Side-chain swaps in a minibinder against a Hyphomonas integron gene cassette protein

Target, the Hyphomonas integron gene cassette protein (possibly a single domain of it): MANSIEYERNFAVFDADLPDDIVFSETGDISIPGGHALVQILASRLNAAGWQTNNPEQHEYYGWAFFVRQKQRKYWLLLQAGSSWLLICEPMGLFQKRAGFSSFLSALDRVLRATPIITKLSWHTRQDYEQGEVDRAKP

Starting binder, 92 residues: MSEFEEWLVKNLGLTEEEAEEILEKARELDRGAVLVELDDGRKITIYVIAKSSSDDDNMVLKVILRDRDGDDSITWFVHIRSDGSVSWFKDR

The predicted pose of the binder on its target:
């Protein structure tokens, strides 16, 4: 089935002011991707806000991911460090509704804006992000 | 030509000049994305995912290619190592 969230602004793009915690191996390969400290902070803050979170896990060599649950609502979050920090949120499970997702995105927005090291936060569709349109305010 | 530029030419069909521009812009990128419109109307967006603070040649790029006419896109993660070697993973 076509992705029902393709028009949602579920790509959060921002700056994060914290030391780079990427680890390279002796051969130069990425051993541990950047963003571990921040993803732990975000999971903890979401947990404090009433969402059940699992312990974030490394996602390939480019990010960190975890699930967020409340009752039958389940979301997958992927954090990716870089020139523009990215947090992607996708709904999971059979009973996700568009209104419920928008409500979660609003709650996530509040958590991100309350996190002091995060600045210049904006929300984008996948299409906007893939077109590099991440530095402009949205109406 | 570097191995990354050869990858761009071979796998994305870029000219050598387009590939050189992309690599140079990626090395200089501080925030946001490199955006390049290709001669054939396709668009490339690049985000720097990782860059060594001590070695500008050790970096990971997210490379997004969009066709001119539609919303089709292809994403790769490309690791450029200190010795110039390149490995990649196609996301889709």
């Amino acid at each position: 089935m076509a992705n029902s969230i393709e028009y949602e602004r579920n790509f959060a793009v921002f700056d994060a002011d914290l030391p780079d915690d990427i680890v390279f191996s002796e051969t130069g390969d990425i051993s541990i991707p950047g963003g571990h400290a921040l993803v732990q902070i975000l999971a903890s803050r979401l947990n404090a806000a009433g969402w059940q979170t699992n312990n974030p896990e490394q996602h390939e060599y480019y990010g960190w991911a975890f699930f967020v649950r409340q009752k039958q609502r389940k979301y997958w979050l992927l954090l990716q460090a870089g020139s523009s920090w990215l947090l992607i949120c996708e709904p999971m499970g059979l009973f996700q509704k568009r209104a419920g997702f928008s409500s979660f995105l609003s709650a996530l927005d509040r958590v991100l804006r309350a996190t002091p090291i995060i600045t210049k936060l904006s929300w984008h569709t996948r299409q906007d992000y893939e077109q590099g349109e991440v530095d402009r305010a949205k109406p | 030509m570097s191995e990354f530029e050869e990858w761009l030419v071979k796998n994305l069909g870029l000219t050598e000049e387009e590939a050189e521009e992309i690599l140079e812009k990626a090395r200089e990128l501080d925030r946001g994305a490199v955006l390049v419109e290709l001669d054939d109307g396709r668009k490339i967006t690049i985000y720097v995912i990782a860059k060594s603070s001590s070695d500008d040649d050790n970096m990971v790029l997210k490379v997004i290619l969009r066709d001119r006419d539609g919303d089709d896109s292809i994403t790769w993660f490309v690791h450029i190592r200190s010795d110039g070697s390149v490995s990649w993973f196609k996301d889709r």

The site on the target comprised a loop from I22 to I30, Y61 and Y62, the segment from Q80 to L86, and a helix from R126 to Q131 with the loop that follows it. The binder faced these mainly with its strands. All structures and effects on binding were computed with a model, not measured. Each design was built on and compared with the template, the best binder up to that point.

The first design, I64R, was predicted to bind much worse. Binder I64, on strand 3, had packed against target E130, and with arginine there the model found no reliable pose. Although arginine can pair with glutamate, the position may have needed a compact nonpolar side chain.

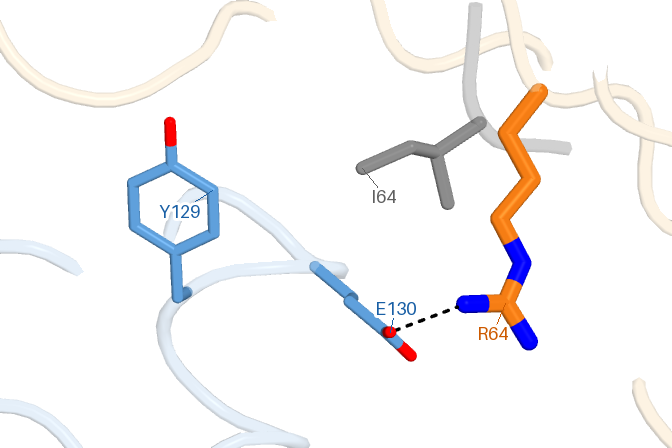
I64R near target Y129 and E130, with the old side chain in gray, the new one in orange and target residues in blue. In every panel, a dashed line is a polar contact in that particular model; the text follows the consensus of the predictions, so the two can differ.

D30N + I49Y was predicted to weaken binding greatly. Binder loop residue 30 only grazed target S83 in either form. On strand 2, I49 had packed against target Y62 and Q80; tyrosine also reached I30 and A81 and hydrogen-bonded to the Y62 backbone. However, binder L29, R31 and G32 lost contacts with target S83 and D15. The larger ring may have shifted the binder, though neither swap was tested alone.

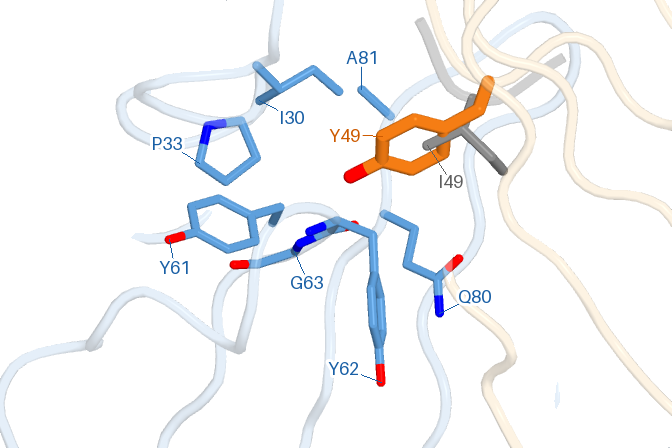
I49Y with target I30, Y62, Q80 and A81.

S52Y + N58F was also predicted to bind far worse. Both binder loop residues had rested on target F24, as did their replacements, and Y52 added I22. Phenylalanine, however, gave up the hydrogen bond from N58 to the target G28 backbone, and binder L29 and R31 lost contacts elsewhere. The extra aromatic surface apparently did not offset these losses.

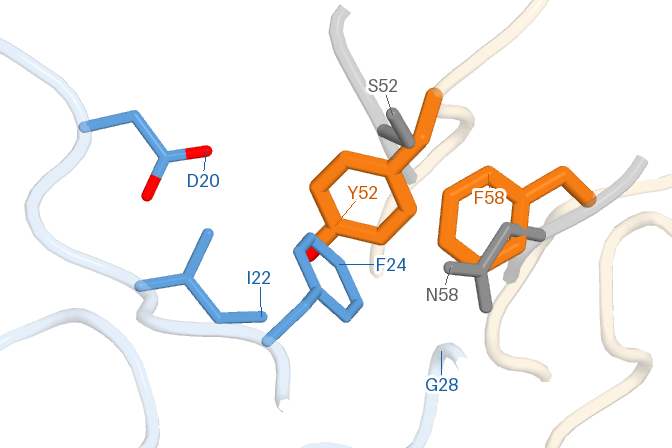
S52Y + N58F with target I22, F24 and G28.

With I64H + R92E, predicted binding fell sharply. Histidine still packed against target E130, but binder R92, on strand 5, had formed a salt bridge with that residue, whereas glutamate made no lasting contact. Either a more polar residue at 64 or a negative charge near E130 could have been responsible.

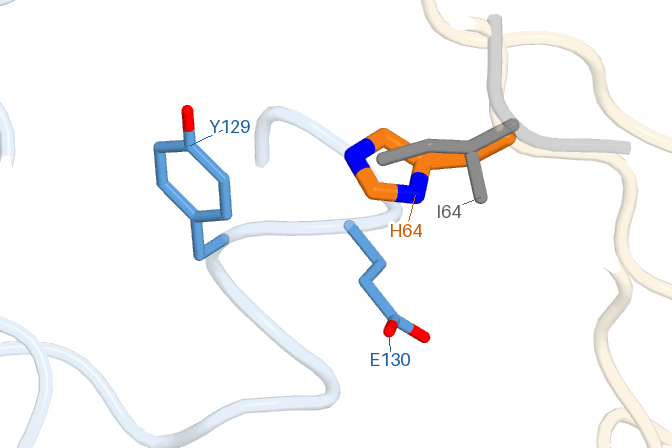
I64H beside target Y129 and E130.

K62L was predicted to weaken binding severely. The binder's lysine, on strand 3, had lain against target Y129, and the leucine variant could not be placed with confidence. Leucine is shorter and has no amino group, suggesting that reach or a polar tip mattered here.

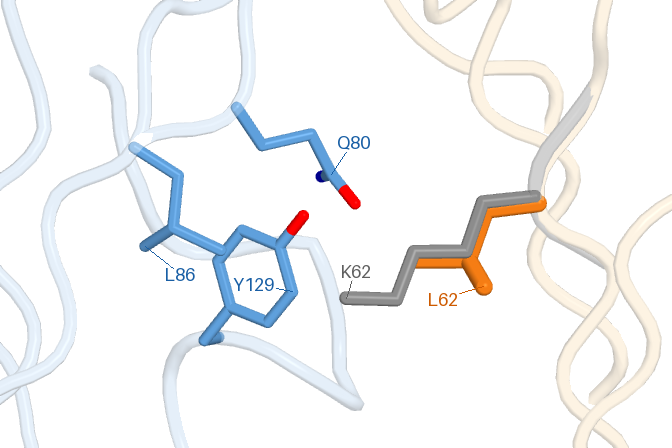
K62L laid onto the earlier design's pose, with target Q80, L86 and Y129.

For A33L, the model predicted much worse binding. Alanine and leucine alike only brushed target G132, while nearby binder L29 lost its packing on target S83, and R31 lost contacts with D15 and D135. The added bulk may have disturbed this binder loop.

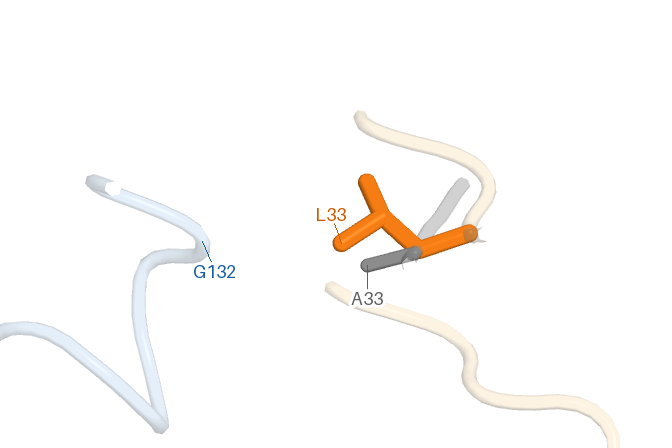
A33L near target G132.

R92Y left predicted binding about the same. Tyrosine made no persistent target contact, removing both the salt bridge to E130 and a like-charge approach to R126. These may have cancelled, and the loss of a few contacts elsewhere had no evident cost.

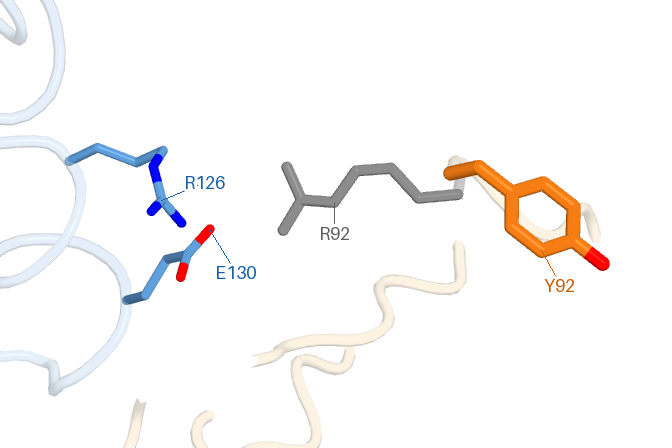
R92Y with target R126 and E130.

H79N was predicted to strengthen binding. On binder strand 4, histidine had hydrogen-bonded to the target G28 backbone and packed against D29. Asparagine kept the first bond and made another to D29, which also gained a bond from binder S87. Despite some losses elsewhere, the small amide seemed better suited to this polar loop. This design became the template.

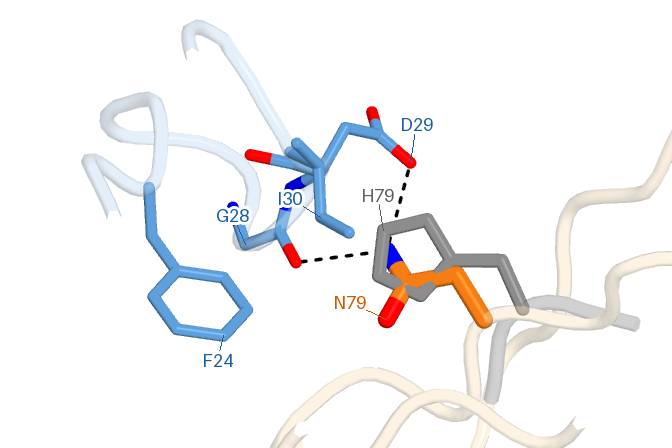
H79N beside target G28 and D29.

Y47R was predicted to bind far worse than the new template. Like the tyrosine on binder strand 2, arginine packed against target Y129 and hydrogen-bonded to its backbone, so the local contacts did not explain the result. Further away, binder G32, I49 and S52 lost contacts with target S84, Q80 and F24, respectively.

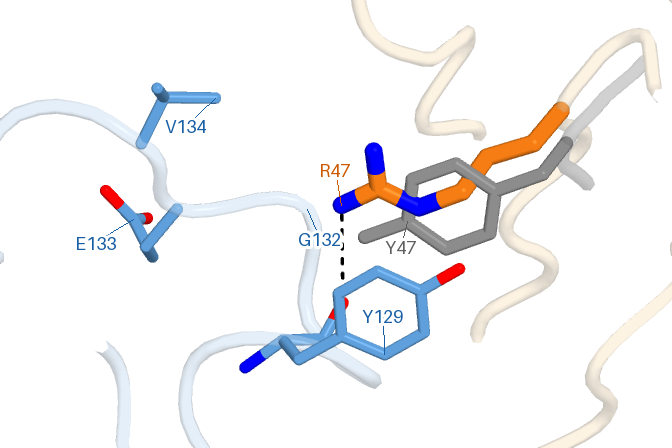
Y47R with target Y129 and V134.

Y47H was predicted to weaken binding, though less severely. Histidine packed against target Y129 but lacked the backbone hydrogen bond. The binder gained contacts with target S83 and I22 and lost the bond from its S87 to D29. Together, the two swaps suggested that the position favored tyrosine's combination of a large ring and a hydroxyl.

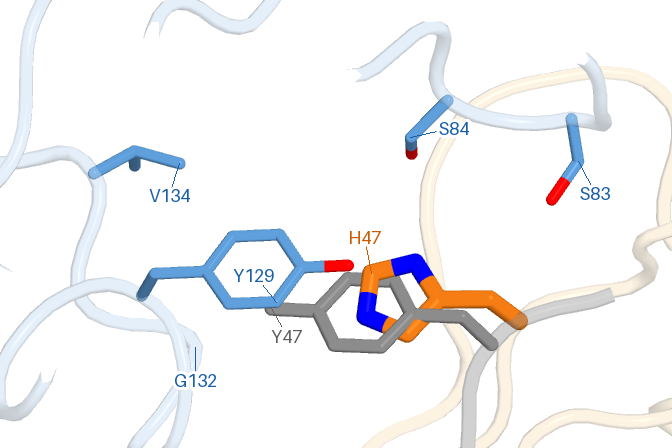
Y47H with target S83, S84 and Y129.

N58D + S87V produced a large drop in predicted binding, with no dependable pose. Binder N58 had packed on target F24 and G28 and bonded to the G28 backbone, while S87, on strand 5, had bonded to D29. Neither aspartate nor valine normally donates a side-chain hydrogen bond, so either swap could have undermined the hold on this acidic loop.

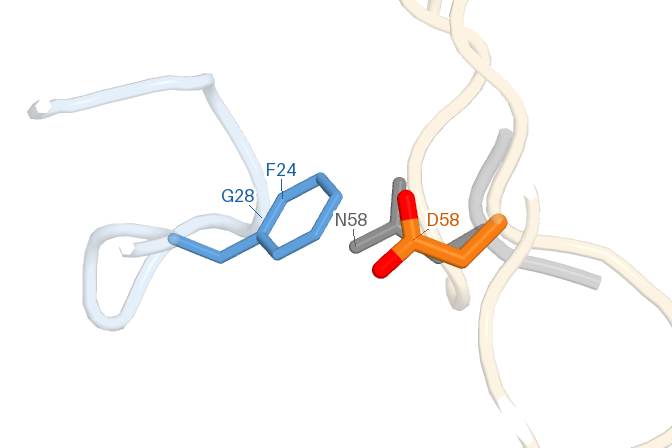
N58D laid onto the earlier design's pose, with target F24 and G28.

R31K + K43R was predicted to bind better. In the binder loop, lysine preserved arginine's packing and salt bridge with target D15. On strand 2, K43 had made no stable contact, whereas R43 packed against target Q131, bonded to its backbone and formed a salt bridge with E133. Binder T45 also reached Q131. The new contacts pointed to R43, although the swaps were not separated. Both were carried into the template alongside H79N.

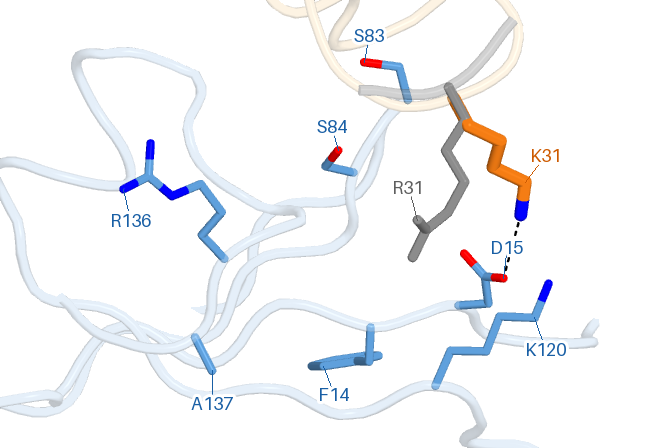
R31K with target D15, S83 and S84.

K51R made no appreciable difference to predicted binding. Lysine on binder strand 2 had skimmed target F24, and arginine made only glancing contact with D20, I22 and F24, consistent with a peripheral position.

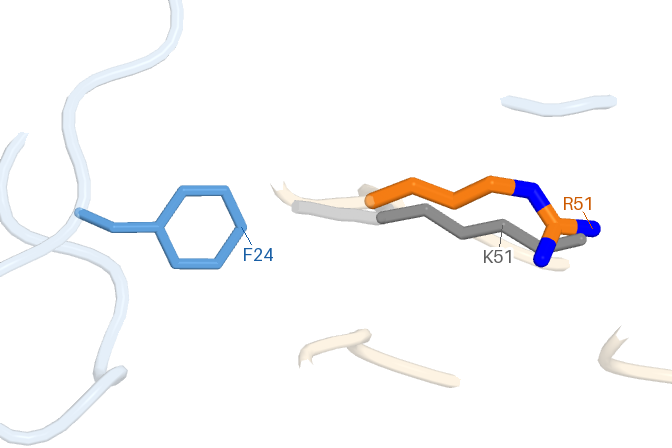
K51R near target F24.

I49L was predicted to bind about as well as the template. The binder's isoleucine had packed on target Q80, whereas leucine lightly touched Y62, A81 and G82. That packing therefore appeared dispensable when the side chain kept its size and nonpolar character.

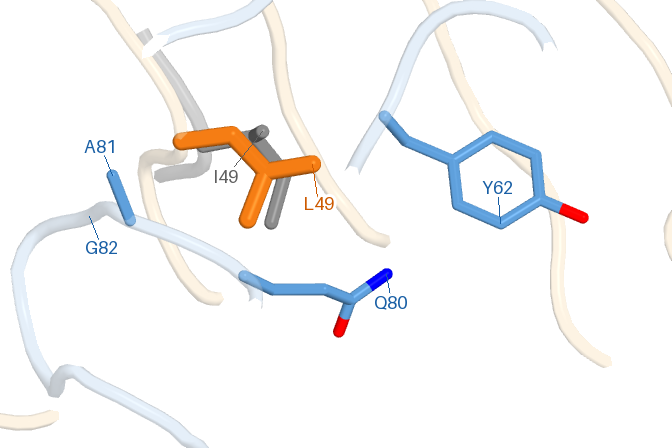
I49L among target Y62, Q80, A81 and G82.

Predicted binding was essentially unchanged by R92L. In this template, binder R92 no longer held a regular target contact, and leucine made none. As with tyrosine earlier, the arginine seemed expendable.

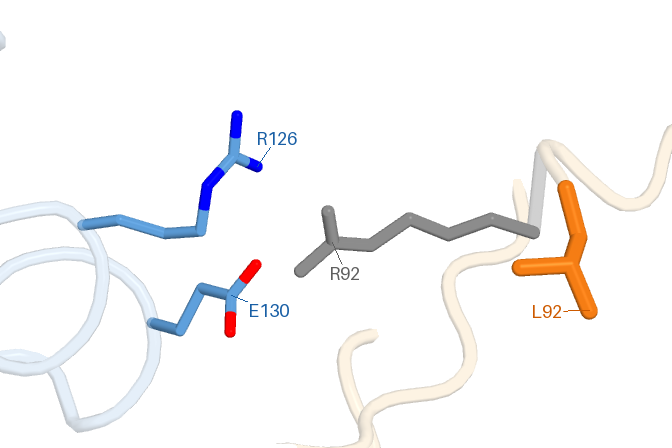
R92L with target R126 and E130.

F89V was likewise predicted to be neutral. Both side chains, on binder strand 5, packed against target Y61, so this contact apparently did not require an aromatic ring.

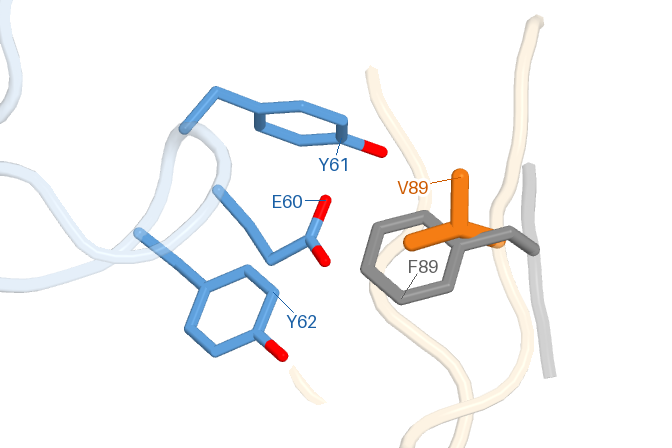
F89V beside target Y61.

S52N + G70F had little effect on predicted binding. Asparagine packed on target F24, which serine had only grazed, and binder A50 joined it, while binder loop position 70 stayed without a lasting contact. These gains may have been balanced by binder T45 and R81 losing their packing on target E130 and D29. The template was retained.

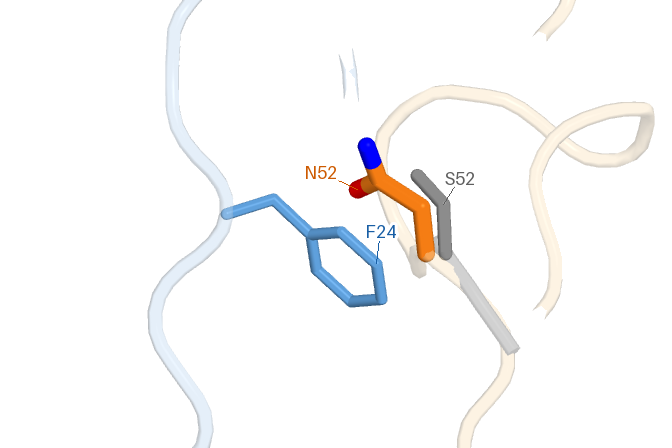
S52N next to target F24.

The best design overall carried R31K + K43R + H79N. It had a confidently modelled interface and was predicted to bind far better than the starting binder.

Final binder: MSEFEEWLVKNLGLTEEEAEEILEKARELDKGAVLVELDDGRRITIYVIAKSSSDDDNMVLKVILRDRDGDDSITWFVNIRSDGSVSWFKDR

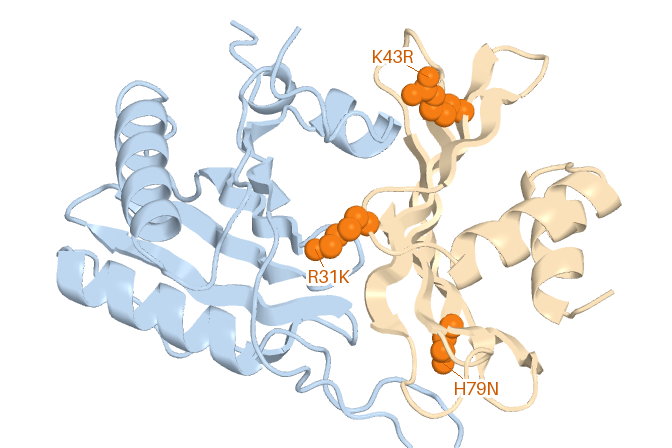
The final complex, with the target in pale blue, the binder in pale orange and the side chains that differ from the start as orange spheres.

Taken together, the predictions favored a binder that met the target's Y129 and E130 with tyrosine at 47, lysine at 62 and isoleucine at 64. In the final model, binder K62 hydrogen-bonded to target Q80 and Y129, and the backbones of binder G32 and V48 held target S83. The target's G28 and D29 favored small hydrogen-bond donors, most clearly asparagine at binder 79, and probably N58 and S87 as well. Positive side chains at binder 31 and 43 suited target D15 and E133, although that evidence came from a paired swap.

The predictions argued against the replacements tried at binder 47, 62 and 64, and against extra bulk at 33. From paired swaps only, they also cautioned against aromatic rings at 49, 52 and 58 and new negative charges near target D29 or E130. Binder positions 51, 89 and 92 tolerated the single swaps tried, as 49 did leucine, but none of these improved predicted binding.